# Mutating an antibody against a Prevotella thioredoxin-like protein

The target is a thiol-disulfide isomerase or thioredoxin, or possibly one domain of it, from an unclassified Prevotella. Its binding site combines glutamate-rich helices with hydrophobic residues on nearby strands. The binder is an antibody Fv.

Target sequence: MKTIRNIYALLLCLLMMGCSSINEDNDVVERIVVGDHVPSFSVGVVDHGAPATFSTSHLTGETVIVFFSTKCGDCKRELPELNDYYLRHKDDPGFQMVAISRAEGEELVAPFWEEYGLEIPYSAQTDRHVYDLFASSIIPRVYFVSAQGIVTRVLIENFEVGE

Starting design: VH: DVKLVESGGGLVKLGGSLKLSCAASGFTFSSDWMSWVRQTPEKRLELVAVILRGGRTTYYPDTVKGRFTISRDNAQNTLYLQMSSLKSEDTALYYCAREPYGKSGYVIYWGQGTTLTVSS VL: DVVMTQTPLSLPVSLGDQASISCRSSQSLVSILGIHYLHWYLQKPGQSPKLLIYKASNRESGVPDRFSGSGSGTDFTLKISRVEAEDLGVYFCSQSRYYPTTFGGGTKLEIK

Predicted complex (target, then binder):
């Protein structure tokens, strides 16, 4: 009985692709943690209205990767502060910073950048493929990456610890 | 010197309308977020509206949403508050407020205010 | 909406005393960036409010160093190390982590 149920659950997961395990959820929210190598990706970005490219294969200094949505309340508060960080460091040797949307195209991101006065280079991704390399849920997310491609710091939603 | 000068306050009947203005100078008005904050007769402070630098994005608490409209004219360095369907609880001193770049939502400069009185 | 509770409502002092004002929020004001979205204003008699402290502990330009802010999470304190006559008025805390921005009810600093 237990063996038959496990086989049936396994077959169902294979047919439905991406389903959760019936017995133990393997919903890993944090796919990338401090100490990990940053996932490989390359995206087009908009930098002060001009097209450019960002790639994790060519890191030259401290690199900051921000995941956001224009509809996210926490993102609306934190992006201006992240923009200040960008402005303080943008001329540091090898420094790079990119803000990557989670399933939001240019038609939403570009007006948002203008209204919020943001200067961080952004990549308007219409799907969540890049985001999914790092995590399964929760925005905003900020990943600090060394020139060697090692994640040195992760900032995600704060909650009361030890309450 | 930064200067925010509110005008257009007065006595209005219940259900009436009034438009407030704020003339700004001494800073780059078109770069900053602006807001209206009111102080009730009981001296409580309440956010009324926020407008982002380009004027396309606005924010209202539920107490005024649908009745008040914030707008700005960046060419004339002027902030506006159009108020309608006025209620007795709208009686207050209305401040024009400057929030440079919208950082953290705090006000770095307050005008002197203009008084709205709503009478029955 | 985030409720901001200030205590005391009235704080009578003698000039030269230390003063301490408490502000408590109904939700945590700390963000993922470690920013405390808590601010302090002083409204002197007959004047509009003026910013004293932003982001819990940062003094605005021109604010004397006898003013200090501290706190974390939901509990915040404004201290004045030596009260001067120019410090008298109503103190308001404000939070900006959650829209709409909300204010405490005020603390009146007054002479005994």
């Amino acid at each position: 009985m237990k063996t038959i149920r496990n086989i049936y659950a396994l077959l169902l997961c294979l047919l439905m692709m991406g389903c959760s395990s019936i017995n133990e959820d393997n919903d890993v929210v944090e796919r990338i943690v401090v100490g990990d190598h940053v996932p490989s990706f390359s995206v087009g970005v908009v930098d002060h209205g001009a097209p450019a490219t960002f790639s994790t294969s060519h890191l030259t200094g401290e690199t900051v990767i921000v995941f956001f949505s224009t509809k996210c309340g926490d993102c609306k508060r934190e992006l201006p502060e992240l923009n200040d960080y960008y402005l303080r460091h943008k001329d540091d040797p090898g420094f790079q910073m990119v803000a990557i949307s989670r399933a939001e195209g240019e038609e939403l991101v570009a007006p948002f950048w203008e209204e919020y006065g943001l200067e961080i280079p952004y990549s308007a991704q219409t799907d969540r493929h890049v985001y999914d390399l790092f995590a399964s849920s929760i925005i905003p997310r900020v990943y600090f990456v060394s020139a060697q491609g090692i994640v040195t710091r992760v900032l995600i939603e704060n909650f009361e610890v030890g309450e | 010197d930064v200067k925010l000068v509110e005008s257009g306050g007065g006595l209005v009947k219940l259900g009436g309308s009034l438009k407030l203005s704020c003339a700004a100078s001494g800073f780059t008005f078109s770069s900053d977020w602006m807001s209206w904050v009111r102080q009730t007769p009981e001296k409580r402070l309440e956010l009324v509206a926020v407008i982002l630098r380009g004027g396309r994005t606005t924010y209202y608490p539920d107490t005024v949403k649908g009745r008040f409209t914030i707008s700005r004219d960046n060419a004339q360095n002027t902030l506006y508050l159009q108020m309608s369907s006025l209620k007795s609880e709208d009686t207050a001193l209305y401040y024009c407020a400057r929030e440079p770049y919208g950082k953290s939502g705090y006000v770095i400069y307050w005008g002197q205010g203009t008084t709205l009185t709503v009478s029955s | 909406d985030v409720v901001m509770t200030q205590t005391p409502l009235s704080l009578p002092v003698s000039l030269g005393d230390q003063a301490s004002i408490s502000c408590r929020s109904s939700q945590s004001l700390v963000s993922i960036l470690g920013i405390h979205y808590l601010h302090w204003y002083l409204q002197k008699p007959g004047q509009s409010p003026k910013l004293l402290i932003y982001k819990a502990s940062n003094r605005e330009s021109g604010v004397p160093d006898r003013f200090s802010g501290s706190g974390s999470g939901t509990d915040f304190t404004l201290k004045i190390s030596r009260v001067e006559a120019e410090d008298l008025g109503v103190y308001f805390c404000s939070q900006s982590r959650y829209y709409p921005t909300t204010f405490g009810g005020g603390t009146k600093l007054e002479i005994k």

All structures and binding outcomes here are computed, not measured. Binder residues are labelled VH or VL and numbered sequentially along each chain, while unlabelled residues belong to the target.

At the start, CDR-H2 gathers around Glu115, and VH Trp33 rests against Tyr116. CDR-L1 covers Glu78, Glu81 and hydrophobic neighbors such as Leu82 and Leu155.

## Trial 1: VH L52I and VL K55I

The predicted effect of VH L52I with VL K55I is a large decrease in binding. Originally, VH Leu52 lies against Glu115 and Tyr116, and VL Lys55 forms a salt bridge with Glu81. The variant cannot be placed reliably, so its contacts cannot tell us whether altered branching or lost charge matters more.

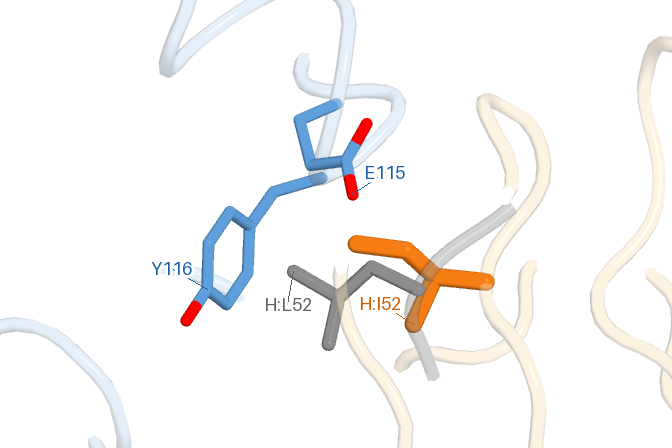
VH L52I beside Glu115 and Tyr116, with the old side chain gray, the new one orange and target residues blue. Dashes in these pictures mark polar contacts in a single prediction; the text goes by what most predictions agree on, which may be fewer bonds.

## Trial 2: VH R53L and G54R

With VH R53L and G54R, predicted binding holds about steady. VH Leu53 gives up the arginine's contact with Gly117, but both new residues touch Glu115 and hydrogen-bond to it through their backbones. VH Arg56 loses its salt bridge to Glu115, so gains and losses may cancel. Neither mutation is kept.

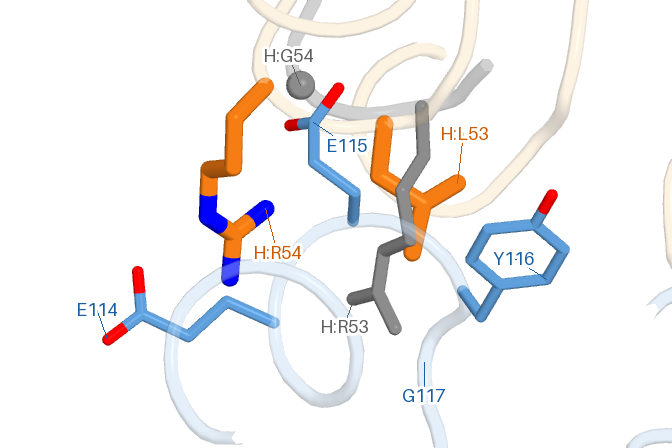
VH R53L and G54R with Glu114, Glu115, Tyr116 and Gly117.

## Trial 3: VL L33F, R97A and Y98L

Modelled binding is impaired under VL L33F, R97A and Y98L. VL Phe33 reaches Tyr85, Phe144 and Leu155 but leaves Glu78. VL Ala97 keeps a backbone hydrogen bond to Arg77 without the arginine's packing, and VL position 98 stays peripheral. Hydrogen bonds to Glu115 and Glu78 disappear elsewhere, perhaps outweighing the new hydrophobic contact.

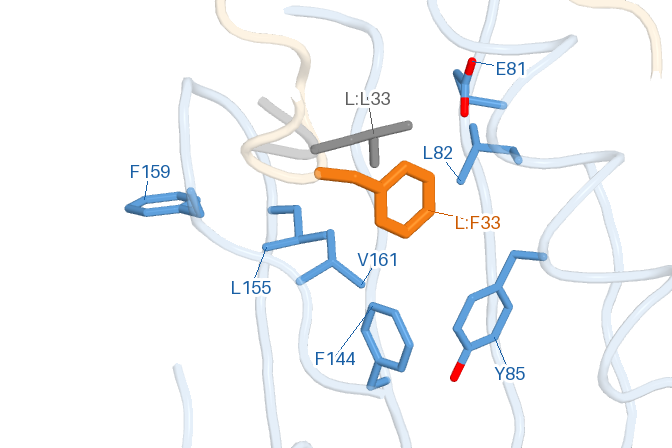
VL L33F among Glu81, Leu82, Tyr85, Phe144 and Leu155.

## Trial 4: VH R56V

VH R56V is expected to leave the binder about as potent as before. Valine loses the arginine's salt bridges to Glu114 and Glu115 but retains the packing and backbone hydrogen bond with Glu115. The charge seems to add little, and the mutation is not adopted.

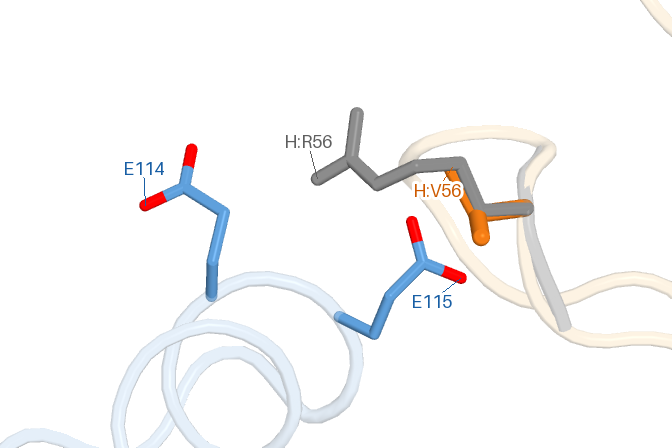
VH R56V next to Glu114 and Glu115.

## Trial 5: VH R53T

For VH R53T, the computed change is a decrease in binding. Arginine lies against Glu115 and Gly117, whereas threonine only grazes Glu115. Its short, branched side chain probably cannot provide the same packing.

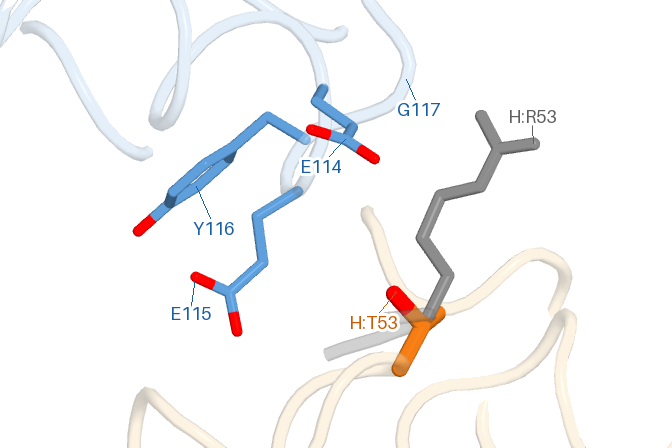
VH R53T alongside the stretch from Glu114 to Gly117.

## Trial 6: VL Y37H

With VL Y37H, predicted binding improves. Tyrosine hydrogen-bonds to Glu78, while the smaller histidine bonds to Glu81. Elsewhere, VH Trp33 gains Pro80 and VH Tyr101 gains Asn83 and Leu87, although some contacts with Glu78 and Glu114 go. The benefit may therefore come from the wider interface settling differently. This replaces the start as the best design so far.

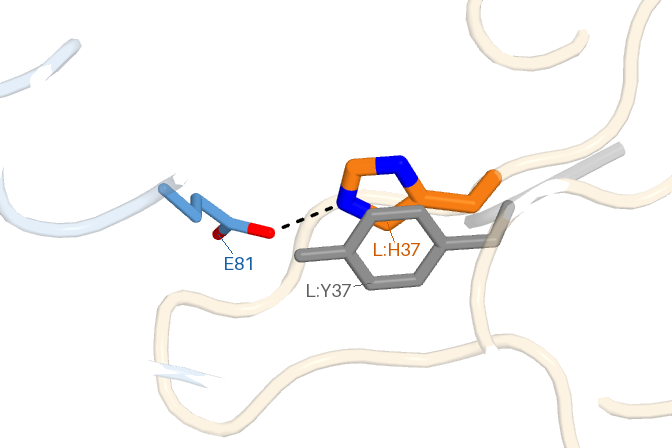
VL Y37H near Glu81, with the old binder superimposed on the new pose.

## Trial 7: VH Y101P and VL H37Y

Under VH Y101P and VL H37Y, modelled binding suffers. VH Tyr101 hydrogen-bonds to Asn83, Glu119 and the Gly117 backbone and leans on Leu87. Proline, with no hydroxyl or aromatic ring, makes no lasting contact. The restored VL Tyr37 returns to Glu78, and the pose shifts. Since the pair also undoes the previous gain, proline cannot take all the blame.

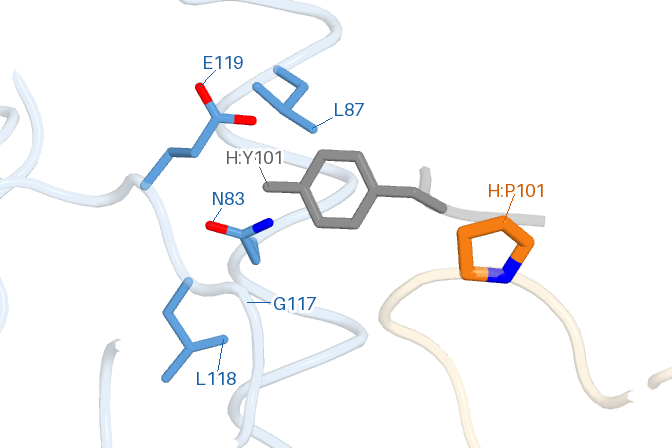
VH Y101P with Asn83, Leu87, Gly117 and Glu119.

## Trial 8: VH R53N and VL L33K

VH R53N with VL L33K is predicted to make the binder far less potent. Beforehand, VH Arg53 touches Glu115 and Gly117, and VL Leu33 nestles against Glu81, Leu82 and Tyr85. No dependable pose emerges for the variant, so lost reach in VH and a charge among hydrophobic neighbors in VL are only possible explanations.

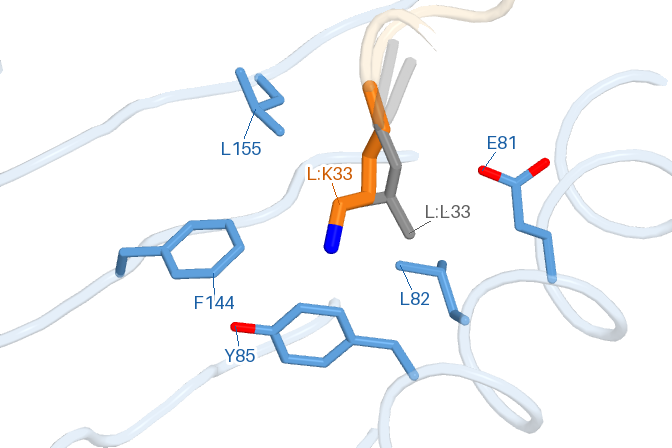
VL L33K near Glu81, Leu82 and Tyr85, with the variant superimposed on the earlier design's pose.

## Trial 9: VH L52A and G102S

The computed result of VH L52A with G102S is a decrease in binding. VH Ala52 still touches Glu115 but loses Tyr116, while VH Ser102, like the glycine, merely brushes the target. Other contacts rearrange, and VH Tyr101 loses its hydrogen bond to Asn83. Missing leucine packing plausibly contributes.

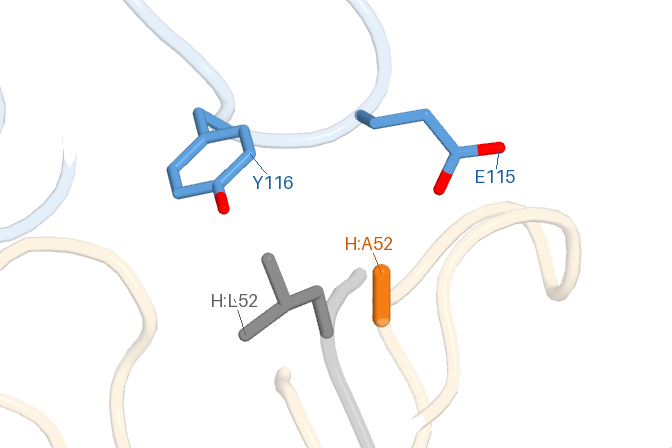
VH L52A facing Glu115 and Tyr116.

## Trial 10: VH R56V

With VH R56V, now in the design carrying VL His37, predicted binding stays about level. Here the arginine has no salt bridges to lose. Valine preserves the backbone hydrogen bond to Glu115 and adds packing, while VL Arg97 gains a salt bridge to Glu157. The mutation is again left behind.

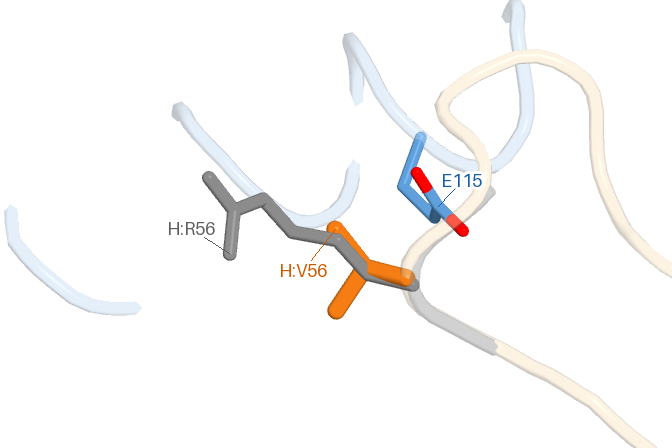
VH R56V beside Glu115.

## Trial 11: VL I32M and R97F

Modelled binding is improved under VL I32M and R97F. Flexible VL Met32 keeps the isoleucine's contacts with Glu78, Leu155 and Ile156 and extends to Pro140, Arg141, Val142 and Glu157. VL Arg97 forms a salt bridge with Glu78 but sits near the likewise positive Arg77, whereas phenylalanine packs against both. Fuller packing and relief of repulsion could each help, and both mutations carry forward.

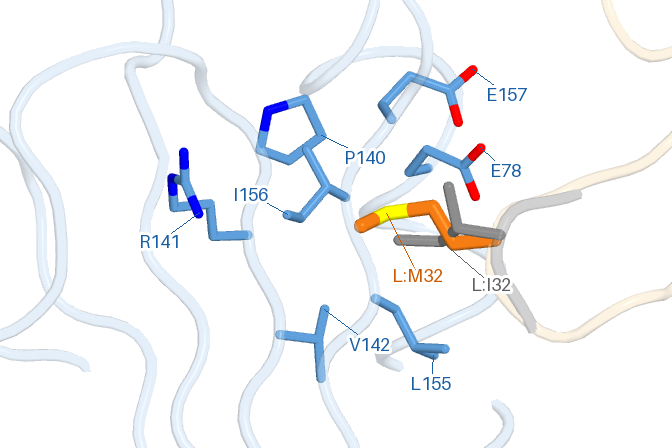
VL I32M amid Glu78, Pro140, Val142, Leu155 and Ile156.

## Trial 12: VH W33F, VH G102S and VL Y99Q

VH W33F, VH G102S and VL Y99Q are expected to make the binder more potent. VH Phe33 keeps Tyr116 but releases Pro80, and neither VH Ser102 nor VL Gln99 touches the target consistently. CDR-H2 gains backbone hydrogen bonds to Glu115 and Gly117, suggesting an indirect benefit that cannot be assigned to one mutation. All three are kept.

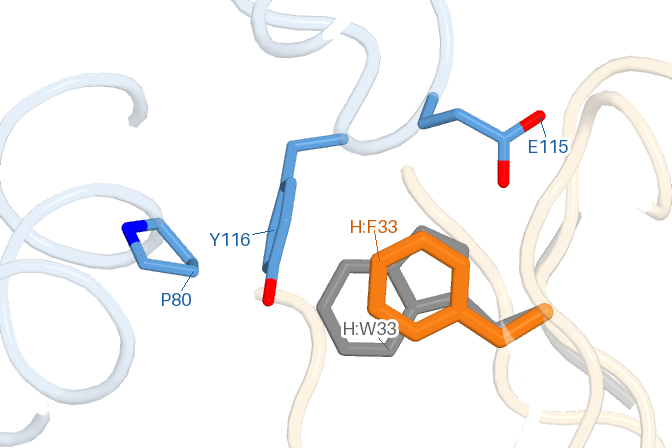
VH W33F with Pro80, Glu115 and Tyr116.

## Trial 13: VL M32K and L33V

For VL M32K with L33V, the prediction is a large decrease in binding. VL Lys32 loses the methionine's contacts with Glu78, Pro140 and Val142, and the shorter VL Val33 no longer reaches Leu82 or Tyr85. VH hydrogen bonds to Glu115 and Asn83 also vanish. Poorer coverage of the hydrophobic patch is a likely cause.

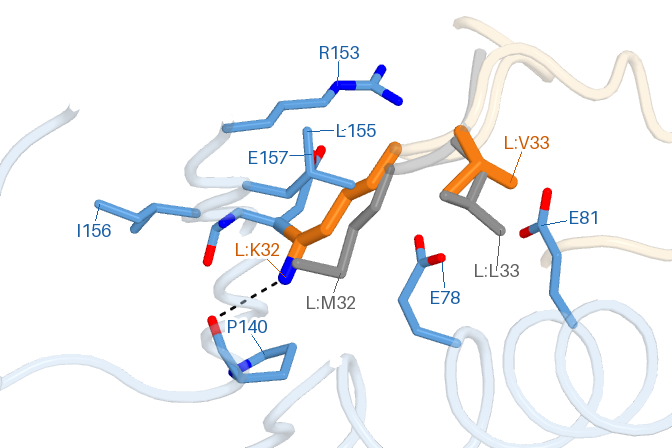
VL M32K and L33V near Glu78, Glu81, Pro140 and Leu155.

## Trial 14: VH R53Y and G54H

With VH R53Y and G54H, predicted binding weakens sharply. VH Tyr53 rests on Tyr116 and Gly117 without the arginine's hydrogen bonds or Glu115 contact. VH His54 adds contacts with Glu114, but VH Phe33 loses Tyr116 and VH Gly55 loses its bond to Glu115. The adjacent rings may disturb the loop's fit.

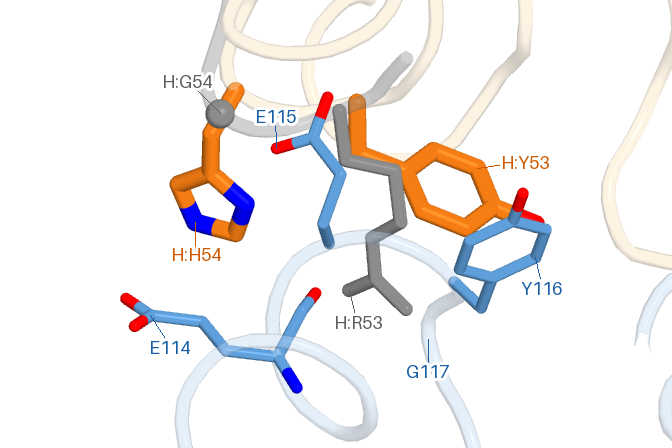
VH R53Y and G54H with Glu114, Glu115, Tyr116 and Gly117.

## The final design

The best design comes from trial 12 and is predicted to bind far better than the start. It carries VH W33F and G102S, plus VL I32M, Y37H, R97F and Y99Q.

Final sequence: VH: DVKLVESGGGLVKLGGSLKLSCAASGFTFSSDFMSWVRQTPEKRLELVAVILRGGRTTYYPDTVKGRFTISRDNAQNTLYLQMSSLKSEDTALYYCAREPYSKSGYVIYWGQGTTLTVSS VL: DVVMTQTPLSLPVSLGDQASISCRSSQSLVSMLGIHHLHWYLQKPGQSPKLLIYKASNRESGVPDRFSGSGSGTDFTLKISRVEAEDLGVYFCSQSFYQPTTFGGGTKLEIK

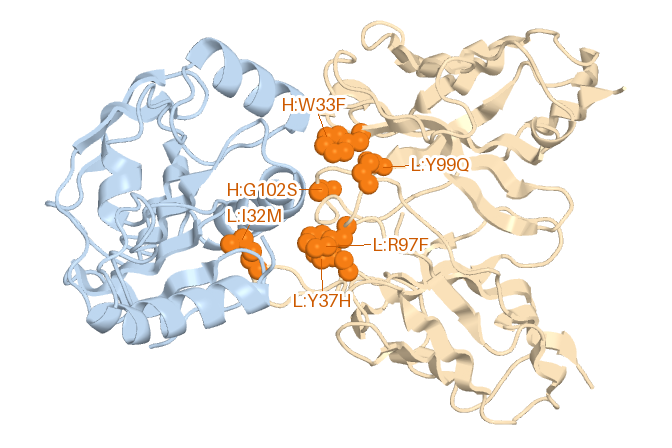
The final complex, with the target pale blue, the binder pale orange and side chains that differ from the start as orange spheres.

## What this target wants

The predictions favor nonpolar side chains with enough reach at VL positions 32 and 33: methionine against Pro140, Val142 and Leu155, and leucine against Leu82 and Tyr85. They also favor VL His37 as a hydrogen-bond partner for Glu81 and, alongside VL Met32, an uncharged ring at VL position 97 beside Arg77.

In VH, the preferred arrangement wraps Glu115 in CDR-H2 backbone hydrogen bonds, with VH Arg53 packed against it. VH Leu52 and VH Phe33 cover Tyr116, while VH Tyr101 links to Asn83 and Glu119.

Although the site is acidic, positive charge is no sure route to stronger predicted binding. VH Arg56 is replaceable, and both variants with lysine in CDR-L1 fare much worse. The predictions also discourage threonine at VH position 53 and, with the caution that these were tested only in combinations, shrinking VH Leu52 or VL Leu33 or placing rings at both VH positions 53 and 54.